The target is a contact-dependent growth inhibition system immunity protein from Streptomycetaceae.

Target sequence: MTRPVNRGRSIEELERERSPAPPADATRLVAAVHALRCQPIGELTVEAMRLLIRQDVGLRYLLPMAVELLQENPLAEGDLYPGDLLSAALSRDPAVWNKSPELRQVLCVIVSELVVVPPTLQEVIKQFRTASRCPGTAVAGGGVRSVGS

Starting minibinder: MSRRLRELLRALLESGSKRALEAFRAELEREGLVPEGASFAEVVAVIEQYAYDDFTPEEIEEIFRIIKRLWQ

Every structure here was computed, and every effect on binding was inferred from how the modelled interface scored, not measured.

The first step combined p.Glu48Phe and p.Glu58His and was predicted to be severely damaging. Binder Glu48, in helix 3, had formed a salt bridge with target Arg54 and a hydrogen bond to target Tyr81, while Glu58, in helix 4, had hydrogen-bonded to target Thr27 and rested on Leu29. With both carboxylates gone, no reliable complex emerged, and the blame could not be divided. The starting design remained the parent.

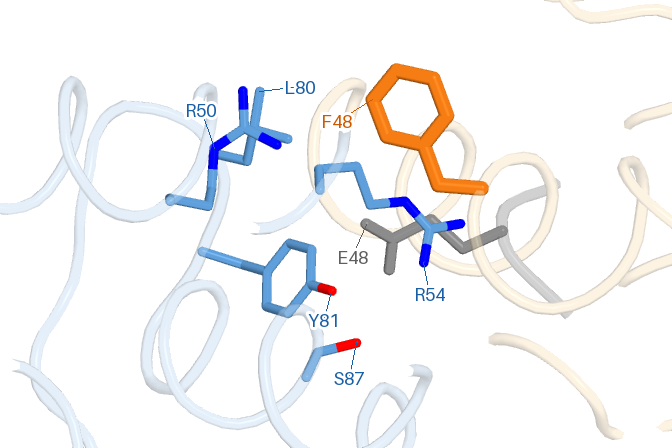
The p.Glu48Phe site with target Arg50, Arg54, Leu80, Tyr81 and Ser87, showing the old side chain in gray, the new one in orange and the target's residues in blue. Only one of the repeated predictions is pictured each time, with dashes for its possible hydrogen bonds; the text follows the consensus of the predictions, so the two can differ.

Next came p.Ile66Glu, which was predicted to be highly advantageous and became the parent. Neither side chain at this helix 4 position touched the target consistently, although the backbone of binder Pro57 gained a hydrogen bond to target Gln55. The effect was presumably indirect, and the contacts did not explain its size.

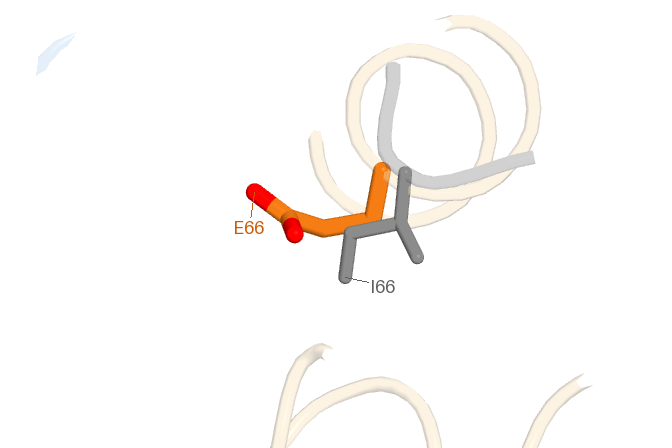
The p.Ile66Glu site, with no target residue near enough to be drawn.

The change p.Val44Arg was far inferior to the parent by the score. From helix 3, the valine had nestled against target Leu80 and Tyr81, whereas the arginine variant could not be placed with confidence. A long, charged side chain was probably a poor fit for that hydrophobic contact.

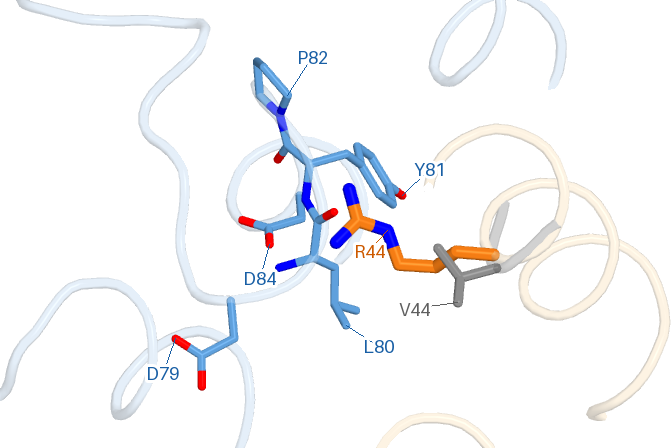
The p.Val44Arg variant laid onto the parent's pose, beside target Asp79, Leu80, Tyr81, Pro82 and Asp84.

With p.Gln49Tyr, also in helix 3, the predicted effect was very harmful. The tyrosine kept the glutamine's contact with target Glu123 and added a hydrogen bond to target Gln127. Other contacts appeared too, including a hydrogen bond from binder Glu48 to target Ser87, but the bond from binder Pro57 to target Gln55 disappeared. The ring may have shifted the binder; extra contacts were no guarantee of a better design.

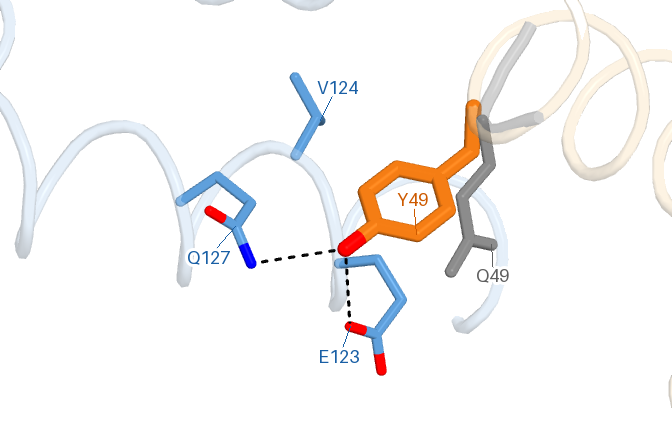
The p.Gln49Tyr site with target Glu123, Val124 and Gln127.

Removing a helix 3 methyl group through p.Ala45Gly was predicted to be strongly damaging. The alanine had leaned on target Thr120, but glycine made no lasting contact, and binder Glu48 stopped packing against target Arg54. Glycine also tends to destabilize helices, so both fit and rigidity may have suffered.

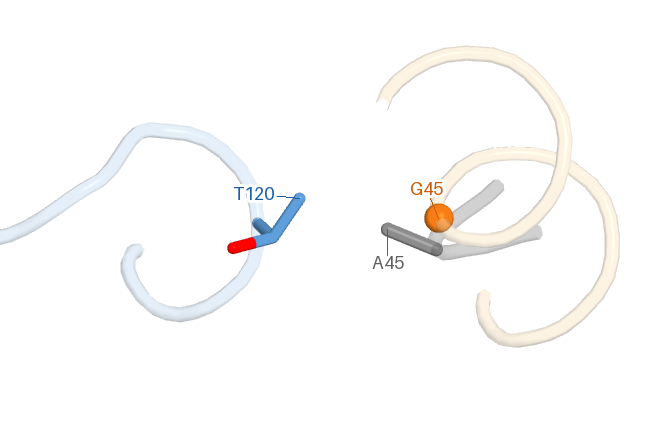
The p.Ala45Gly site with target Thr120.

Pairing p.Ala45Gly with p.Pro57Ala gave another design far inferior to the parent by the score. The glycine only grazed target Tyr81 and Thr120. In helix 4, Ala57 preserved the backbone hydrogen bond to target Gln55, and binder Tyr52 gained one to target Arg54. Since the glycine had been costly alone, this step said little about the alanine.

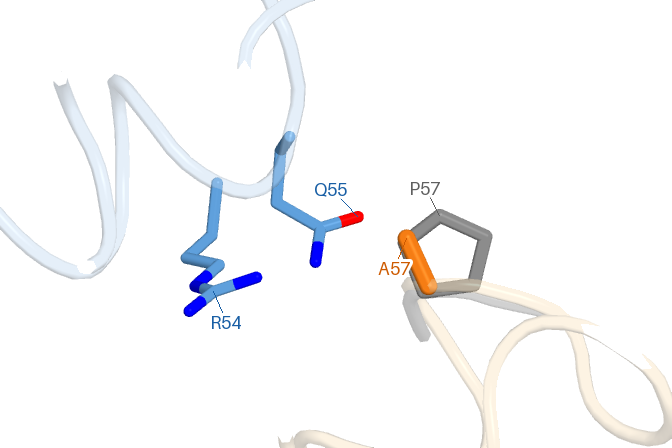
The p.Pro57Ala site with target Arg54 and Gln55.

The helix 4 change p.Glu61Leu was predicted to be very harmful. Glu61 had done two jobs, lying against target Leu29 and Leu51 while its carboxylate paired with target Arg50. Leucine could in principle supply the packing but not the charge, and the variant had no dependable pose. This suggested that the salt bridge mattered.

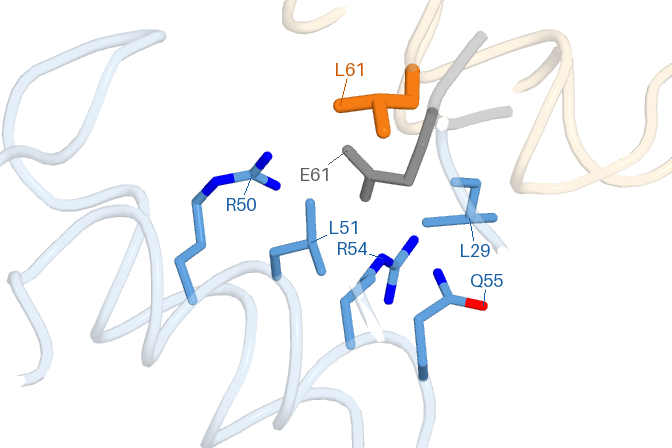
The p.Glu61Leu site with target Leu29, Arg50, Leu51, Arg54 and Gln55.

Together, p.Glu48Ala and p.Glu62Arg were predicted to be severely damaging. Alanine could reproduce neither the salt bridge to target Arg54 nor the hydrogen bond to target Tyr81. Glu62, in helix 4, had no stable contact in the parent, but it had paired with target Arg28 in the starting design, so an arginine there might have been repelled. No trustworthy complex was obtained, and either change could have been responsible.

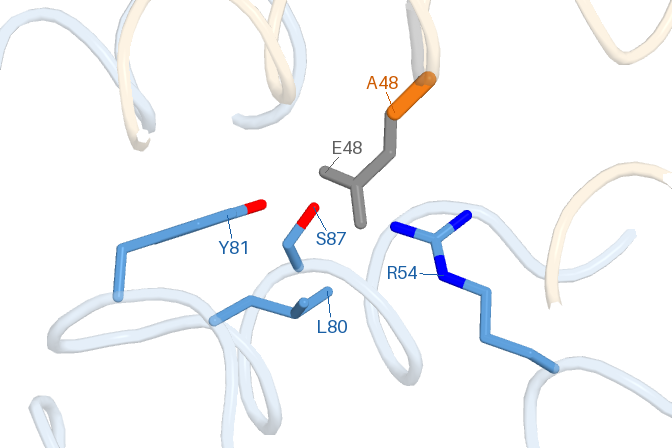
The variant carrying p.Glu48Ala laid onto the parent's pose, beside target Arg54, Leu80, Tyr81 and Ser87.

By the score, p.Glu42His was greatly inferior to the parent. The helix 3 glutamate had merely brushed target Thr120, and the histidine brushed Pro119 and Thr120. Such marginal contacts did not account for so large a loss.

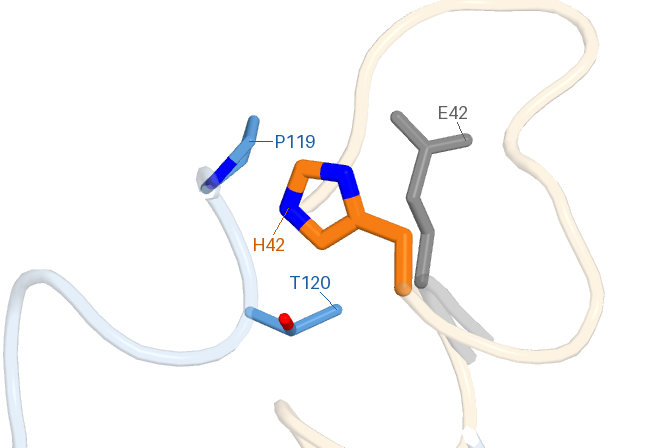
The p.Glu42His site with target Pro119 and Thr120.

The step to p.Pro57Ser was predicted to be harmful. The backbone hydrogen bond to target Gln55 was lost, and serine only skimmed target Leu29, Arg54 and Gln55. Binder Glu58 picked up a contact with target Val30, apparently without compensating. Proline's restricted backbone may have helped position this part of helix 4.

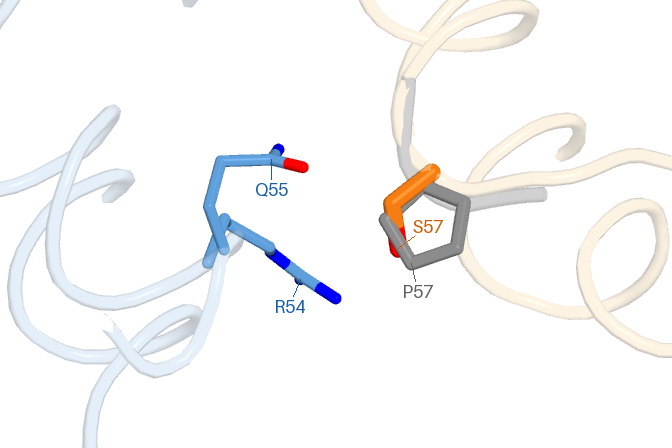
The p.Pro57Ser site with target Arg54 and Gln55.

For p.Phe40Arg, the prediction was strongly damaging. The helix 3 phenylalanine had covered target Leu80, whereas arginine hydrogen-bonded to the backbone of target Asp79. Binder Lys68 traded its own bond to that backbone for a salt bridge with Asp79, and binder Tyr52 engaged target Arg54, but the link from binder Pro57 to target Gln55 broke. The new polar contacts were probably poor payment for the lost hydrophobic cover.

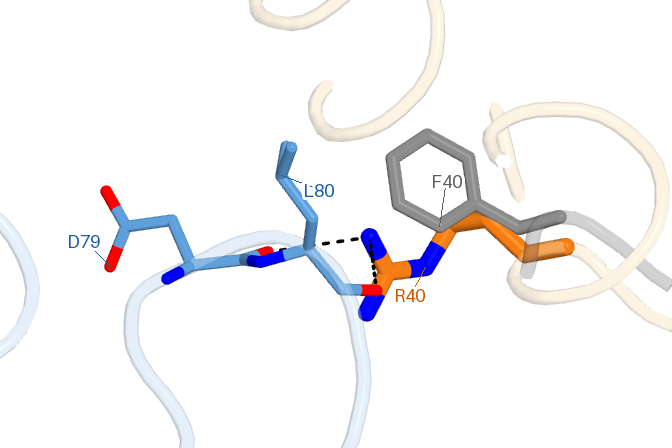
The p.Phe40Arg site with target Asp79 and Leu80.

Adding a hydroxyl with p.Ala41Ser was inferior to the parent by the score. This helix 3 alanine had sat against target Tyr81, while serine hydrogen-bonded to the backbone of target Leu80 instead. Binder Lys68 again switched from a backbone hydrogen bond to a salt bridge with target Asp79. A hydroxyl must shed water to enter an interface, which may have made the methyl the better partner here.

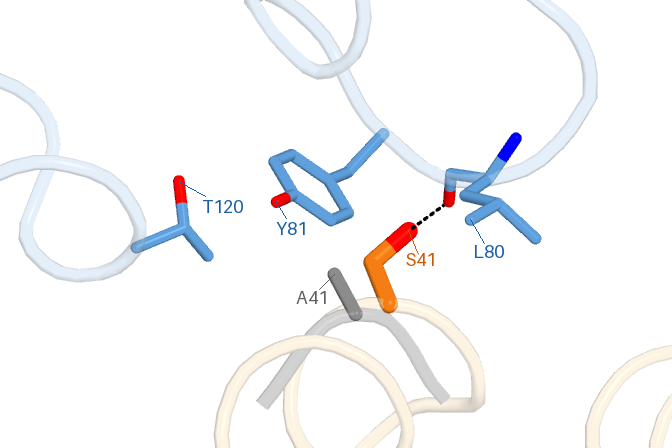
The p.Ala41Ser site with target Leu80, Tyr81 and Thr120.

The combination of p.Ala45Glu and p.Glu58Gln was predicted to be very harmful. It put a larger, charged side chain where alanine had met target Thr120, and neutralized the residue that had contacted target Thr27 and Leu29. The binding pose was too uncertain to interpret. Crowding at binder position 45 was plausible, but this step alone could not separate the changes.

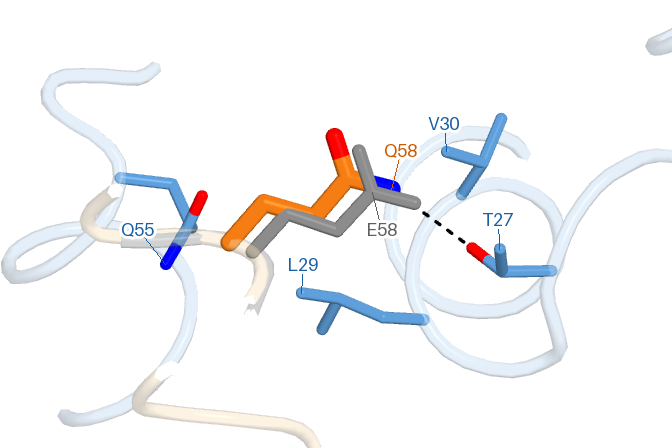
The p.Glu58Gln site with target Thr27, Leu29, Val30 and Gln55.

Reversing a charge with p.Glu61Arg was predicted to be highly damaging. The change put a positive group where glutamate had paired with target Arg50 beside Leu29 and Leu51, and no convincing complex resulted. Taken with the leucine variant, this pointed to a need for negative charge at binder position 61.

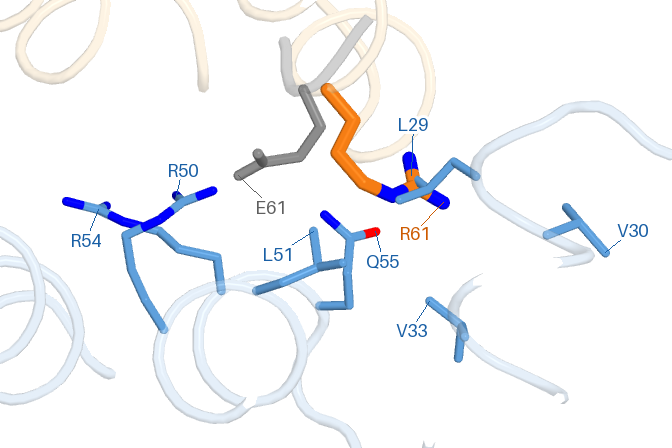
The p.Glu61Arg variant laid onto the parent's pose, beside target Leu29, Arg50, Leu51, Arg54 and Gln55.

On its own, p.Glu48Leu was far inferior to the parent by the score. Leucine still touched target Tyr81 but gave up both the hydrogen bond to it and the salt bridge with Arg54. The contacts of binder Ala41 with target Tyr81 and binder Pro57 with target Gln55 also vanished, while binder Arg65 came to lie near target Glu47 and Arg50. This isolated change supported the inference that position 48 needed its carboxylate.

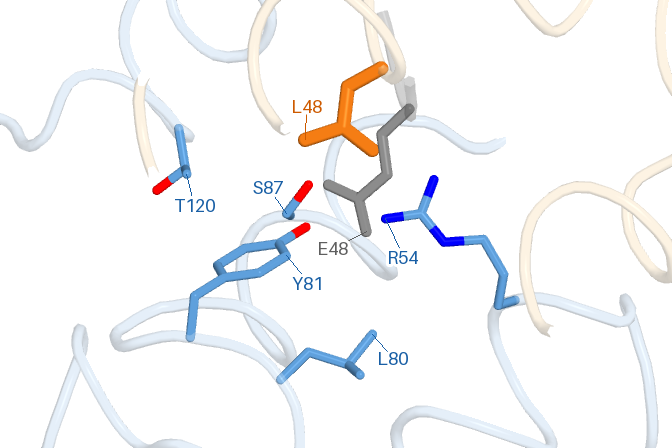
The p.Glu48Leu site with target Arg54, Leu80, Tyr81, Ser87 and Thr120.

Introducing an aromatic ring through p.Pro57Phe was predicted to be very harmful. Phenylalanine lay against target Gln55 but lacked the backbone hydrogen bond. Binder Glu48 lost its packing with target Arg54, although binder Tyr52 gained a hydrogen bond there. As with serine, the loss coincided with breaking the backbone link to Gln55.

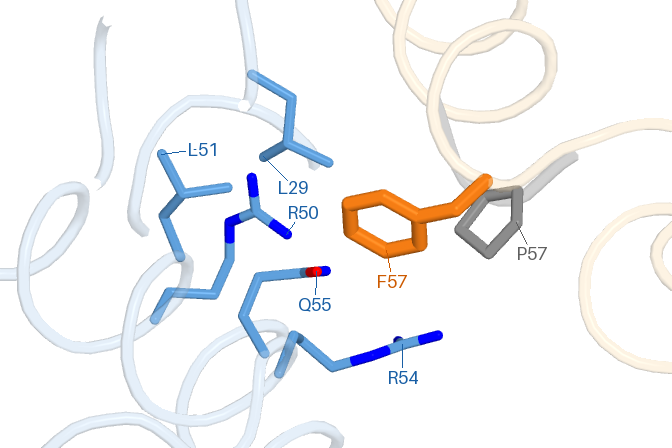
The p.Pro57Phe site, with the parent laid onto the new pose, beside target Leu29, Arg50, Leu51, Arg54 and Gln55.

The pair p.Glu48Asp and p.Thr56Ser was predicted to be advantageous, and both changes passed into the new parent. The shorter aspartate retained the salt bridge with target Arg54 and the hydrogen bond and packing with Tyr81. It no longer packed against Arg54, which binder loop residue Tyr52 now touched and hydrogen-bonded. Target Tyr81 gained binder Ala45 as a neighbour and lost Val44, and binder Lys68 lost its backbone bond to target Asp79. Loop position 56 made no persistent contact before or after. A closer fit around the preserved carboxylate was plausible, but neither change could be credited alone.

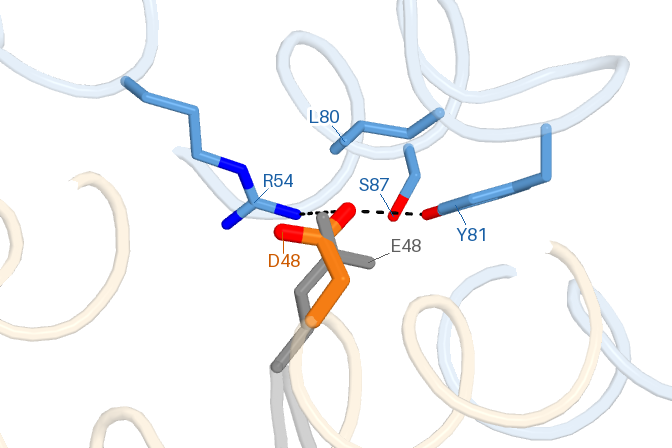
The p.Glu48Asp site with target Arg54, Leu80, Tyr81 and Ser87.

In helix 4, p.Arg65Tyr was predicted to be helpful and was carried forward. Binder Arg65 had pressed against target Arg28, bringing two positive charges together. Tyrosine kept the contact without the like charge, and binder Glu62 formed a salt bridge with Arg28. Relief of repulsion was the likely reason, and an aromatic ring is also a good partner for arginine's flat guanidinium group.

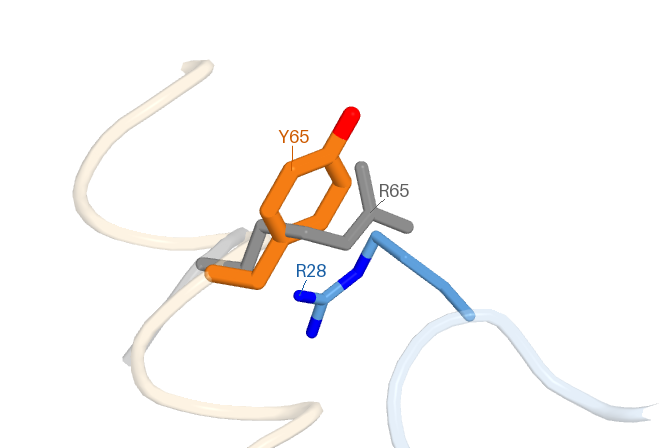
The p.Arg65Tyr site with target Arg28.

Made singly on this parent, p.Glu58Gln was predicted to be tolerated, with essentially no difference, and was not adopted. Both side chains rested on target Leu29, a contact that apparently needed no charge. This hinted that p.Ala45Glu had caused the loss in the earlier pair, although the parent had since changed.

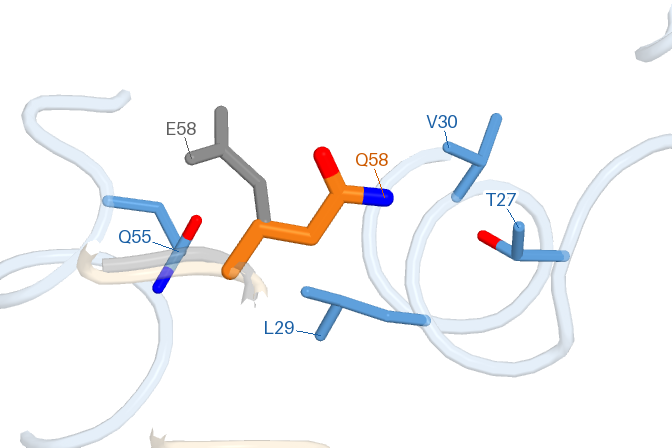
The p.Glu58Gln site with target Thr27, Leu29, Val30 and Gln55.

The best design overall carried p.Glu48Asp, p.Thr56Ser, p.Arg65Tyr and p.Ile66Glu. It was far superior to the start by the score, and its interface was modelled with confidence.

Final minibinder: MSRRLRELLRALLESGSKRALEAFRAELEREGLVPEGASFAEVVAVIDQYAYDDFSPEEIEEIFYEIKRLWQ

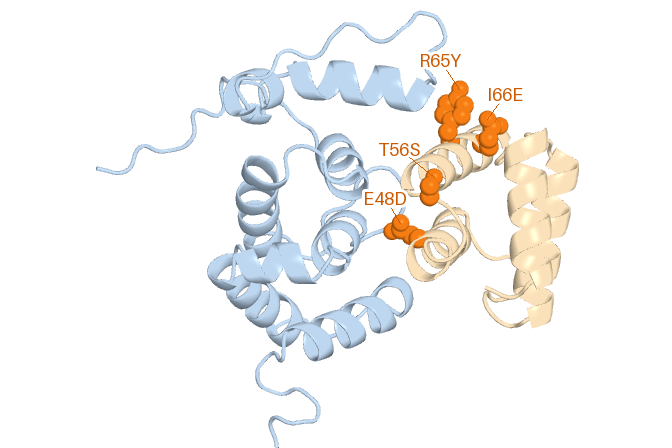
The whole final complex, with the target in pale blue, the binder in pale orange and the side chains that differ from the start as orange spheres.

For this target, the predictions favored a binder whose helices 3 and 4 combined close hydrophobic packing with well-placed acids. Target Leu80 was best met by nonpolar side chains at binder positions 40 and 44, supported by Phe64, and target Tyr81 and Thr120 by alanines at 41 and 45. The target's arginines called for a carboxylate at binder position 48, facing Arg54 and Tyr81, and glutamate at 61, facing Arg50. Target Arg28 suited an uncharged aromatic at binder position 65, with Glu62 alongside. The predictions also favored keeping binder Pro57 against target Gln55, Gln49 against target Glu123, and glutamate at both 42 and 66 for reasons the contacts left unclear. Position 58 accepted an acid or its amide.

The predictions argued against arginine on the Leu80 patch, positive charge facing the target's arginines, removing the acids at binder positions 48 and 61, glycine at 45, and trading a snug nonpolar contact for a hydrogen bond.